# Designing a nanobody against a carboxymuconolactone decarboxylase-like protein

This site asks a binder to handle two kinds of chemistry at once. A largely helical surface places leucine and phenylalanine side chains close to charged and polar ones. Covering nonpolar surface is generally favorable, but each polar group buried along with it needs a partner to replace the water it loses.

The target is a bacterial carboxymuconolactone decarboxylase-like domain-containing protein, and the binder is a 118-residue nanobody. All structures here are computed models, and all outcomes are predictions drawn from them, not measurements.

Target sequence: MARLCAVNLQRETPMSDLPQPDASLFGDIAPKFAQLTDEVLFADLWQRPALSPRERSLVTVAALVALYRPQQLPFHLSRALDNGLRHDELAEAIAHLAFYAGWPCAASALPLLRAATASAA

Starting nanobody: EVQLVESGGGLVQAGGSLRLSCAASGSGYRFWNPRWYRQAPGKQRELVASISSRGTGKYVDSVKGRFTISRDNAENTLYLQMNSLKPEDTAVYYCWDLPGPFGGGDYWGQGTQVTVSS

Predicted starting complex, target first:
């Protein structure tokens, strides 16, 4: 891991006043990437009214299923449920995508949907 | 590394109110998909409340109109305001988050006991 040169930062900005890097966005190793993710993707794009939260979640889940992105899919399935998509609607969308994106990526998404609907305990 | 810590539980009479808080201990953590769950004695853990990506609360029917989920992004704290409490609300309450859009597992709090006496 590359070491930040903190000597000048400590003299000009107290360490206790610096924003903590958001490790869930890789802010500890990629601060610009984390900043763009937070400020542009989630704080701006996801908040735009042209699509509802429900519609944005459906589009996002569909893309992740079709592109076979299983590492990002649990987050967005959970968010889709919180944004008003039902389990049966997400299952229907996955079945629909099997005919356009292929059966294996759709089939791989179904265990993740099951996990998202189960209590995490 | 990251620990979710609930507070604000306790003993309260029916009709009373409590406010639960959940904070993260750990550098760089923020809530992404937070929820409140509860587990009553002898029962399965159940979802109580969640927040949409636009900040709208969603609730199990038994608590609608009585409970309010909210969060303070500046303080990185999740809340559950519980009003008009009933004995059936007695449970251990857990906060939960599925953090980070880029992968990783979920986080559970340790739980805080809420007891509503008749």
């Amino acid at each position: 891991m590359a070491r930040l040169c903190a000597v000048n930062l400590q003299r000009e900005t107290p360490m206790s006043d610096l924003p903590q890097p958001d490790a869930s966005l890789f802010g500890d190793i990629a601060p610009k990437f984390a900043q763009l993710t937070d400020e542009v993707l989630f704080a701006d794009l996801w908040q735009r009214p042209a699509l509802s939260p429900r519609e944005r979640s459906l589009v996002t889940v569909a893309a992740l299923v079709a592109l076979y992105r299983p590492q990002q899919l649990p987050f967005h399935l959970s968010r889709a449920l919180d944004n008003g998509l039902r389990h049966d609607e997400l299952a229907e969308a996955i079945a629909h995508l099997a005919f356009y994106a292929g059966w294996p990526c759709a089939a791989s998404a179904l265990p993740l949907l099951r996990a998202a609907t189960a209590s995490a305990a | 590394e990251v620990q979710l810590v609930e507070s604000g539980g306790g003993l309260v009479q029916a009709g009373g109110s409590l406010r639960l808080s959940c904070a993260a201990s750990g550098s760089g953590y923020r809530f992404w998909n937070p929820r409140w769950y509860r587990q009553a004695p002898g029962k399965q853990r159940e979802l109580v409340a969640s927040i949409s990506s636009r900040g709208t609360g969603k609730y199990v029917d038994s608590v609608k109109g009585r409970f309010t989920i909210s969060r303070d992004n500046a303080e990185n704290t999740l809340y559950l305001q519980m009003n008009s409490l009933k004995p059936e609300d007695t449970a251990v309450y857990y906060c939960w988050d599925l953090p980070g859009p880029f992968g990783g597992g979920d986080y559970w709090g340790q739980g805080t006991q809420v007891t509503v006496s008749s």

Numbering is sequential along each chain and follows no antibody scheme. Every substitution is made in the binder, and each trial is built on and compared with the incumbent, the best design so far.

## Trial 1: Position 53

We change S to D at position 53, in CDR2. The serine lies against the target's R79 and hydrogen-bonds to its N83, while its backbone bonds to the target's Q47 and N83. The variant scores about level with the incumbent, which stays.

The aspartate forms a salt bridge with R79 but keeps only the backbone bond to N83, and binder N33 loses a hydrogen bond to R79. Gains and losses appear to cancel.

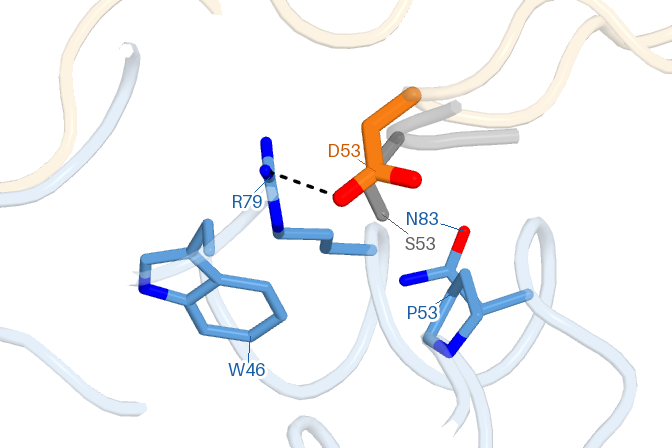
S to D at position 53 beside target W46, P53, R79 and N83, with the old side chain gray, the new one orange and target residues blue. Only one of the repeated predictions is pictured each time, with dashes for its possible hydrogen bonds; the text follows the consensus of the predictions, so the two can differ.

## Trial 2: Position 27

The substitution is S to P at position 27, a CDR1 residue with no steady target contact. The modelled interface deteriorates sharply.

No reliable binding arrangement emerges, and lost contacts cannot explain why. Proline restricts the backbone and removes an amide hydrogen, so it may distort CDR1.

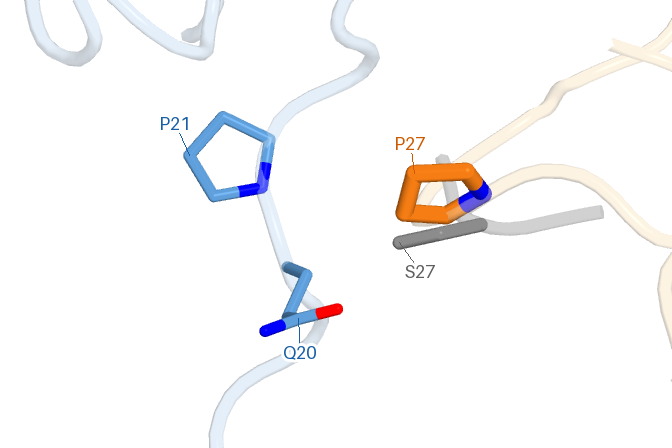
S to P at position 27, with target Q20 and P21.

## Trial 3: Positions 28, 35 and 102

This trial combines G to A at position 28, R to E at position 35 and F to D at position 102. The glycine only grazes target D22 and S24. The arginine hydrogen-bonds to target S78 and forms a salt bridge with target D82, and the phenylalanine nestles against target L25, F26, F33 and T37. The variant scores far below the incumbent.

The model cannot place it with confidence. An acid facing D82 and another in a nonpolar patch are both plausible causes, but their effects cannot be separated.

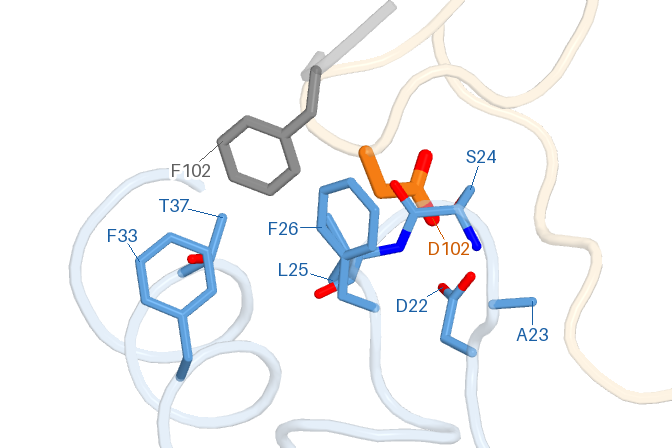
F to D at position 102, with target residues including L25, F26, F33 and T37.

## Trial 4: Position 53

Next comes S to W at position 53, replacing the serine that contacts target Q47, R79 and N83. The modelled interface deteriorates.

The binder's placement becomes uncertain. A large indole ring probably fits poorly where a small hydroxyl group bonded to N83.

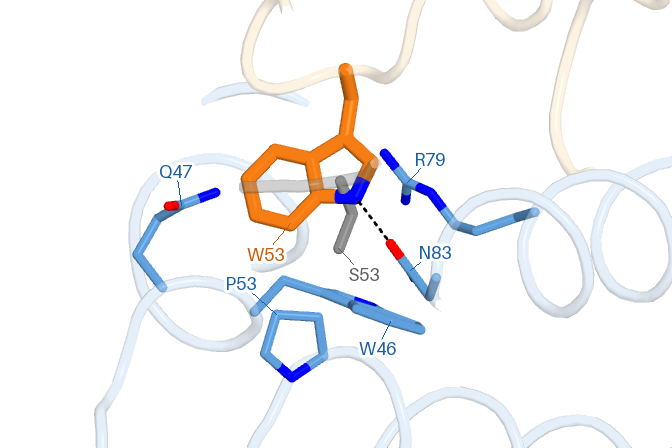
S to W at position 53, with target W46, Q47, P53, R79 and N83.

## Trial 5: Position 101

In CDR3 we change P to K at position 101. The proline rests on target L25, F42 and F75. This design falls far below the incumbent.

No dependable complex is predicted. Lysine likely brings an unpaired charge into a nonpolar patch, and the loop also loses proline's rigidity.

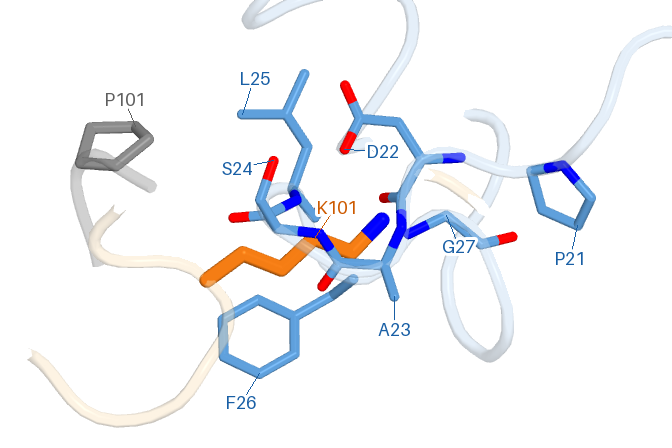
P to K at position 101, with target residues P21 through G27.

## Trial 6: Positions 50, 52 and 53

Three CDR2 serines change: S to A at position 50, S to D at position 52 and S to K at position 53. The first two brush target D82, the second also N83, and the third contacts target Q47, R79 and N83. The modelled interface deteriorates severely.

The model settles on no convincing arrangement. Repulsion is a reasonable guess, with an acid introduced near D82 and a base near R79, though no single substitution is isolated.

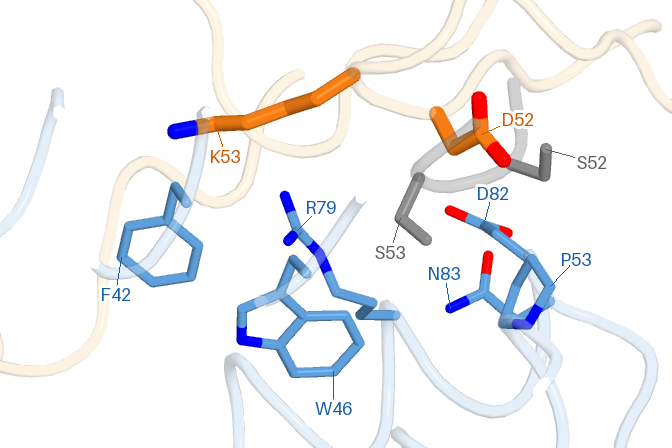
S to K at position 53 and S to D at position 52, with target residues including R79, D82 and N83.

## Trial 7: Positions 30, 50 and 106

Here we make R to Y at position 30, S to H at position 50 and D to V at position 106. The arginine forms salt bridges with target D22 and D38, the serine grazes target D82, and the aspartate has no steady contact. The combination scores well below the incumbent, by a large margin.

Its position on the target is unresolved. Losing the arginine's salt bridges may matter, but either other substitution could contribute.

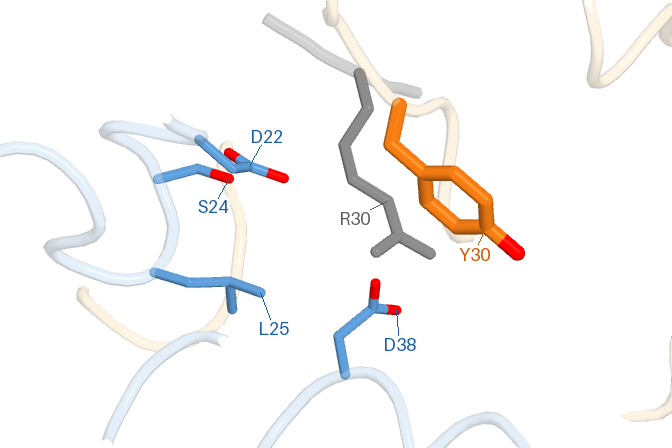
R to Y at position 30, with target D22, S24, L25 and D38.

## Trial 8: Position 104

We change G to R at position 104, a CDR3 residue without a steady target contact. The modelled interface improves, and this variant becomes the incumbent.

The arginine itself only skims target A23. Elsewhere, binder S27 now meets target Q20, binder S50 meets target D82, and binder R54 bonds to the backbone of target W46, while binder L98 loses contact with target P74. The benefit may be indirect, perhaps because replacing glycine limits the loop's flexibility.

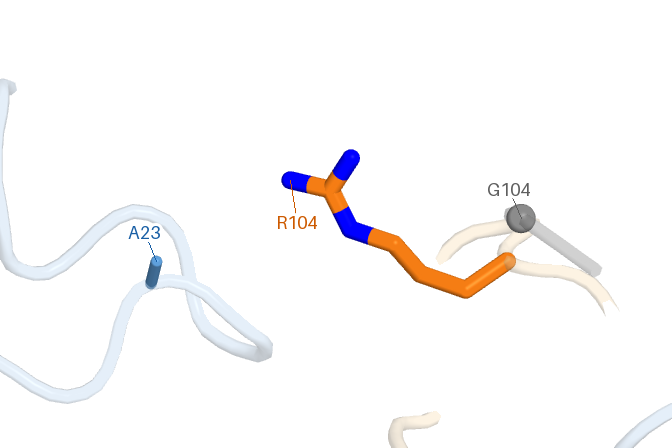
G to R at position 104, with target A23.

## Trial 9: Positions 33, 53 and 98

The substitutions are N to V at position 33, S to D at position 53 and L to R at position 98. The asparagine touches and hydrogen-bonds to target F75 and R79, the serine contacts target Q47, R79 and N83, and the leucine leans on target F75. The variant scores above the incumbent, and all three are carried forward.

Binder V33 lies against target S78 and R79. Binder D53 forms a salt bridge with R79 and bonds to N83 through both backbone and side chain. Binder R98 lies along target P74 and F75, bonding to the P74 backbone and to S78, while binder R35 gives up one bond to S78.

The aspartate alone made little difference in trial 1. The gain may therefore come from its companions, or from the way the changes work together.

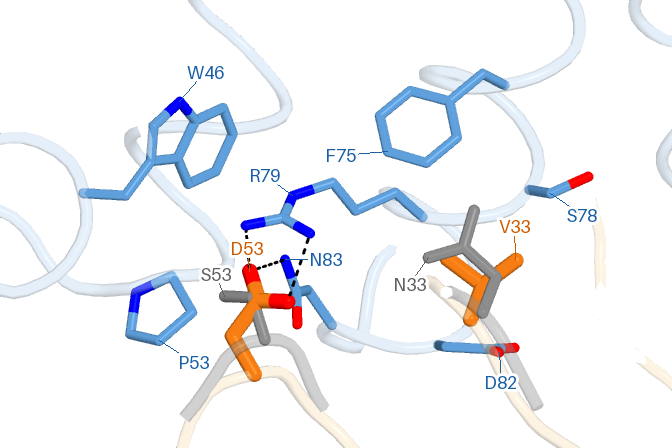
S to D at position 53 and N to V at position 33, with target residues including F75, S78, R79 and N83.

## Trial 10: Positions 32, 53 and 104

We combine W to F at position 32, D to S at position 53 and R to F at position 104. The tryptophan covers target L25, F42 and F75, the aspartate engages target R79 and N83, and the arginine now grazes target Q71. The modelled interface deteriorates greatly.

No trustworthy placement remains. A smaller ring and a lost salt bridge could each contribute, and this trial cannot apportion the effect among the three changes.

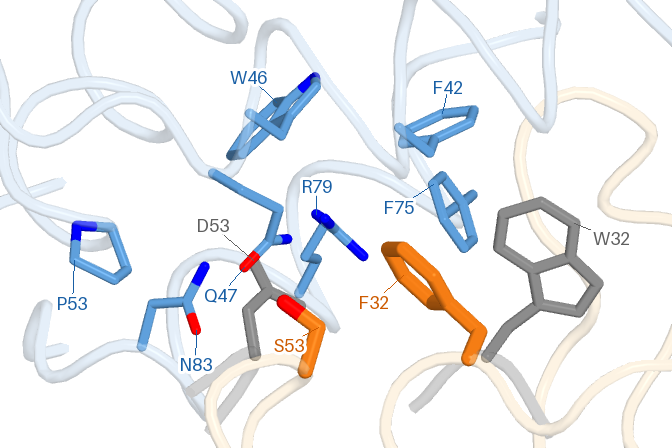
W to F at position 32 and D to S at position 53, with target residues including F42, F75, R79 and N83.

## Trial 11: Positions 27, 101 and 102

This variant carries S to R at position 27, P to I at position 101 and F to L at position 102. The serine brushes target Q20, while the proline and phenylalanine together cover target L25, F26, F33, T37, F42 and F75. It scores far below the incumbent.

The model finds no secure fit. Both CDR3 replacements remain nonpolar, which suggests that shape matters too, although the new arginine could also be responsible.

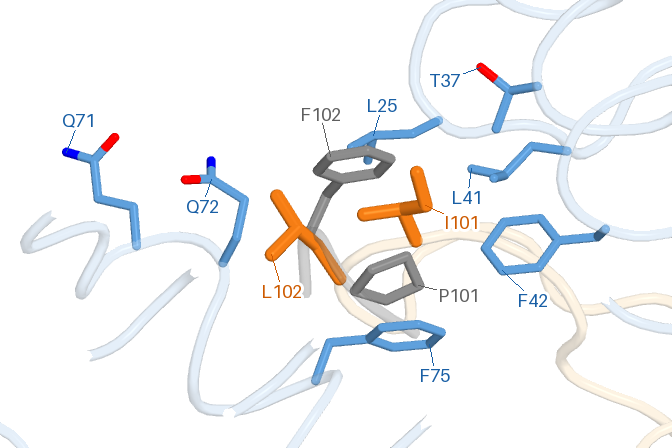
F to L at position 102 and P to I at position 101, with target residues including L25, T37, F42 and F75.

## Trial 12: Position 51

We change I to K at position 51, where the isoleucine makes only slight contact with target D82. A steep deterioration of the modelled interface follows.

The complex is no longer confidently predicted, which so small a contact does not explain. This residue usually faces into a nanobody's core, where a charge could unsettle CDR2.

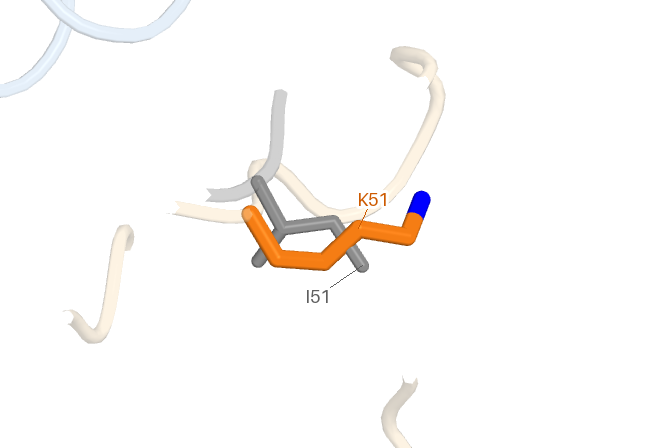
Close-up of I to K at position 51, with no target residue near enough to be drawn.

## Trial 13: Positions 53, 96 and 102

The changes are D to I at position 53, W to K at position 96 and F to L at position 102. The aspartate engages target R79 and N83, the tryptophan grazes target S78 and S119, and the phenylalanine contacts target L25, F26, F33 and T37. The variant scores below the incumbent.

Binder I53 touches target W46, P53 and N83, keeping the backbone bond to N83 but losing the side-chain bond and the salt bridge. Binder L102 reaches only L25 and F26. Binder K96 and Y37 gain bonds to the backbone of target A121, which apparently do not offset these losses.

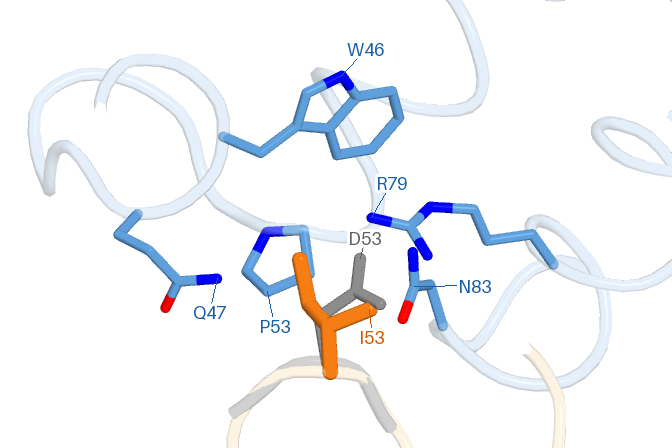
D to I at position 53, with target W46, Q47, P53, R79 and N83.

## Trial 14: Position 102

We try F to W at position 102, where the phenylalanine sits against target L25, F26, F33 and T37. The modelled interface deteriorates drastically.

The binder has no reliable placement, so the larger ring may not fit. With leucine covering less of the patch in trial 13, phenylalanine looks well matched in size.

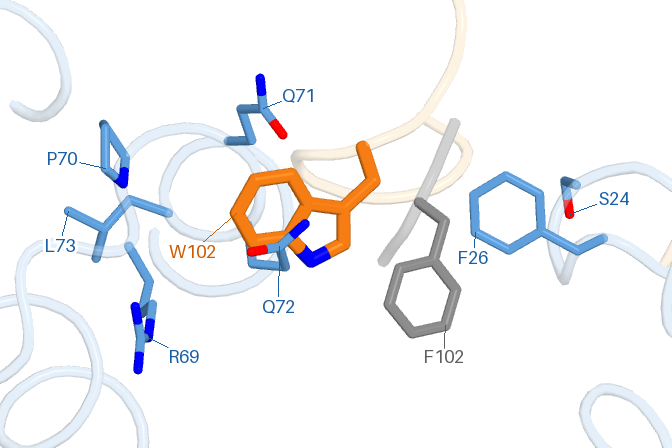
F to W at position 102, with target residues including S24, F26, Q71 and Q72.

## Trial 15: Position 53

The substitution is D to A at position 53, replacing the side chain that pairs with target R79 and bonds to target N83. The result scores far below the incumbent.

The prediction yields no firm arrangement. Alanine should fit easily, so the likely cost is the loss of polar contacts. Serine, which matched aspartate in the starting design, can still offer a hydrogen bond.

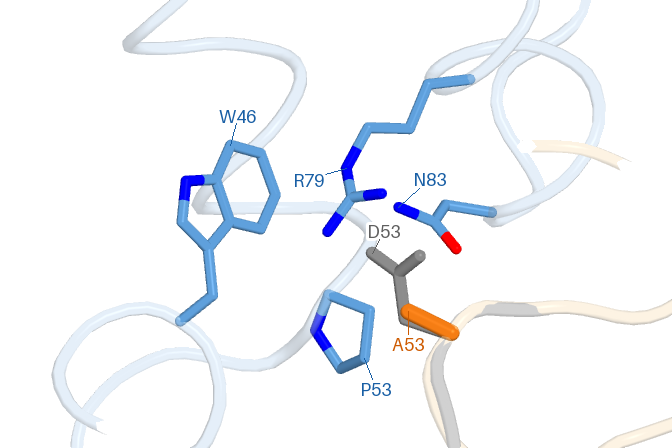
D to A at position 53, with target W46, P53, R79 and N83.

## Trial 16: Position 106

We change D to E at position 106, where the aspartate lightly touches target S119. The modelled interface improves, and the glutamate joins the incumbent.

It makes no steady contact of its own. Binder R54 gains a hydrogen bond to target Q47 and loses one to the backbone of target L51, while binder R35 sits less closely against target D82. These shifts do not clearly explain the gain.

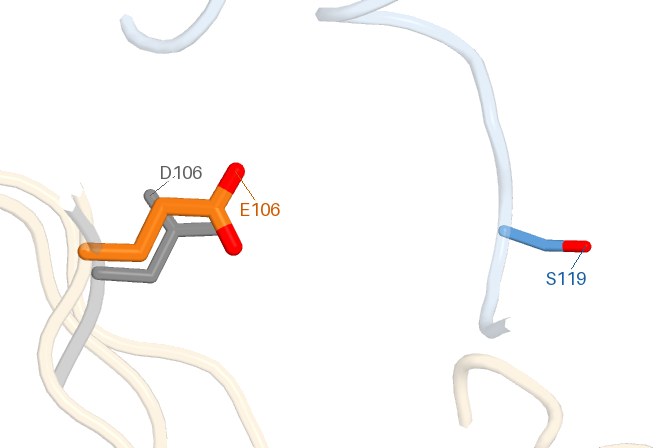
D to E at position 106, with target S119.

## Trial 17: Position 53

Now we make D to K at position 53, reversing the charge of the residue that engages target R79 and N83. The variant lands far below the incumbent.

No credible complex results. Lysine removes the salt bridge and probably repels R79, and its length may also be awkward where serine and aspartate fit.

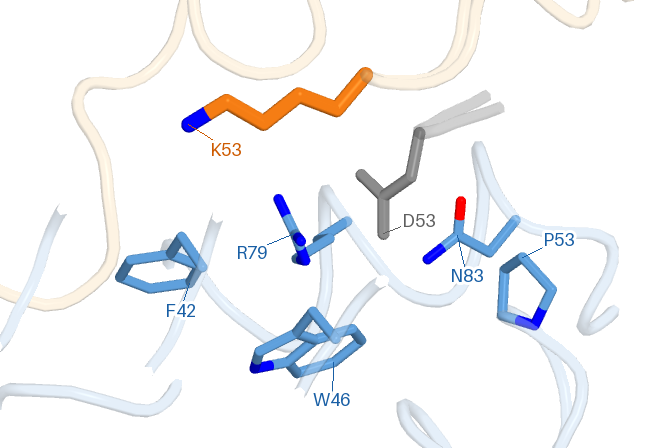
D to K at position 53, with target F42, W46, P53, R79 and N83.

## Trial 18: Position 32

We make W to F at position 32 on its own. The tryptophan hydrogen-bonds to target S24 and covers target L25, F42 and F75. The modelled interface deteriorates sharply.

The phenylalanine keeps L25 and F75 but loses F42 and the bond to S24. The binder shifts, and its R54 loses the bond to target Q47 while regaining one to the backbone of target L51. Binder R98 also loses its bond to target P74. Tryptophan's larger surface and its ring NH both seem to help seat the binder.

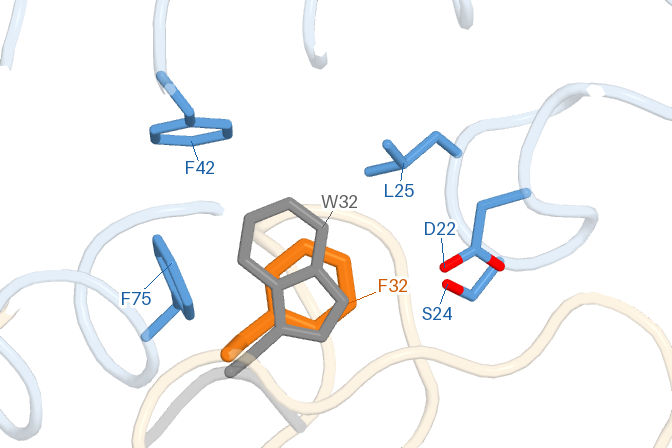
W to F at position 32, with target D22, S24, L25, F42 and F75.

## The resulting design

The best design is the incumbent from trial 16. It carries N to V at position 33, S to D at position 53, L to R at position 98, G to R at position 104 and D to E at position 106. It scores far above the starting nanobody, and its interface is predicted with confidence.

Final nanobody: EVQLVESGGGLVQAGGSLRLSCAASGSGYRFWVPRWYRQAPGKQRELVASISDRGTGKYVDSVKGRFTISRDNAENTLYLQMNSLKPEDTAVYYCWDRPGPFGRGEYWGQGTQVTVSS

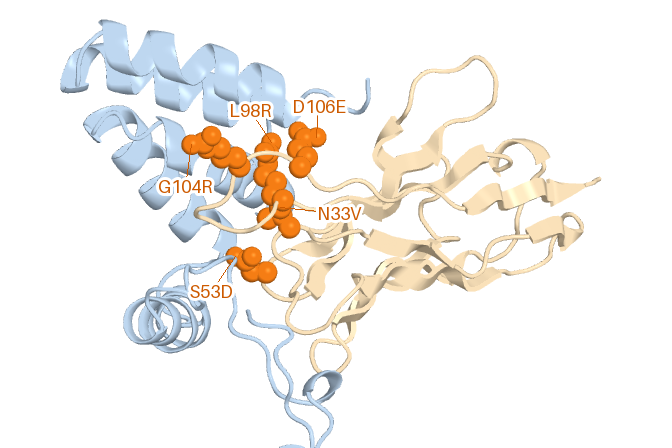
The whole final complex, with the target pale blue, the binder pale orange and side chains that differ from the start shown as orange spheres.

## What this target wants from a binder

On the nonpolar patch, the predictions favor closely fitted rings. Binder W32 and P101 cover target L25, F42 and F75, with W32 also bonding to target S24, and binder F102 covers target L25, F26, F33 and T37. Even aromatic exchanges at positions 32 and 102 fare badly, as does lysine at 101.

Around that patch, they favor complementary polar groups. Binder position 53 suits a short polar side chain, with aspartate engaging target R79 and N83, whereas alanine, lysine and tryptophan each score lower. Binder R30 and R35 pair with target D38 and D82, though neither is tested alone. Binder R54 bonds to target Q47 and the neighboring backbone, binder R98 bonds to target P74 and S78, and binder V33 rests on target F75 and R79.

Residues with little direct contact also count. The predictions favor arginine at binder position 104 and glutamate at 106, for reasons the contacts leave open, and they argue against proline at 27 and lysine at 51.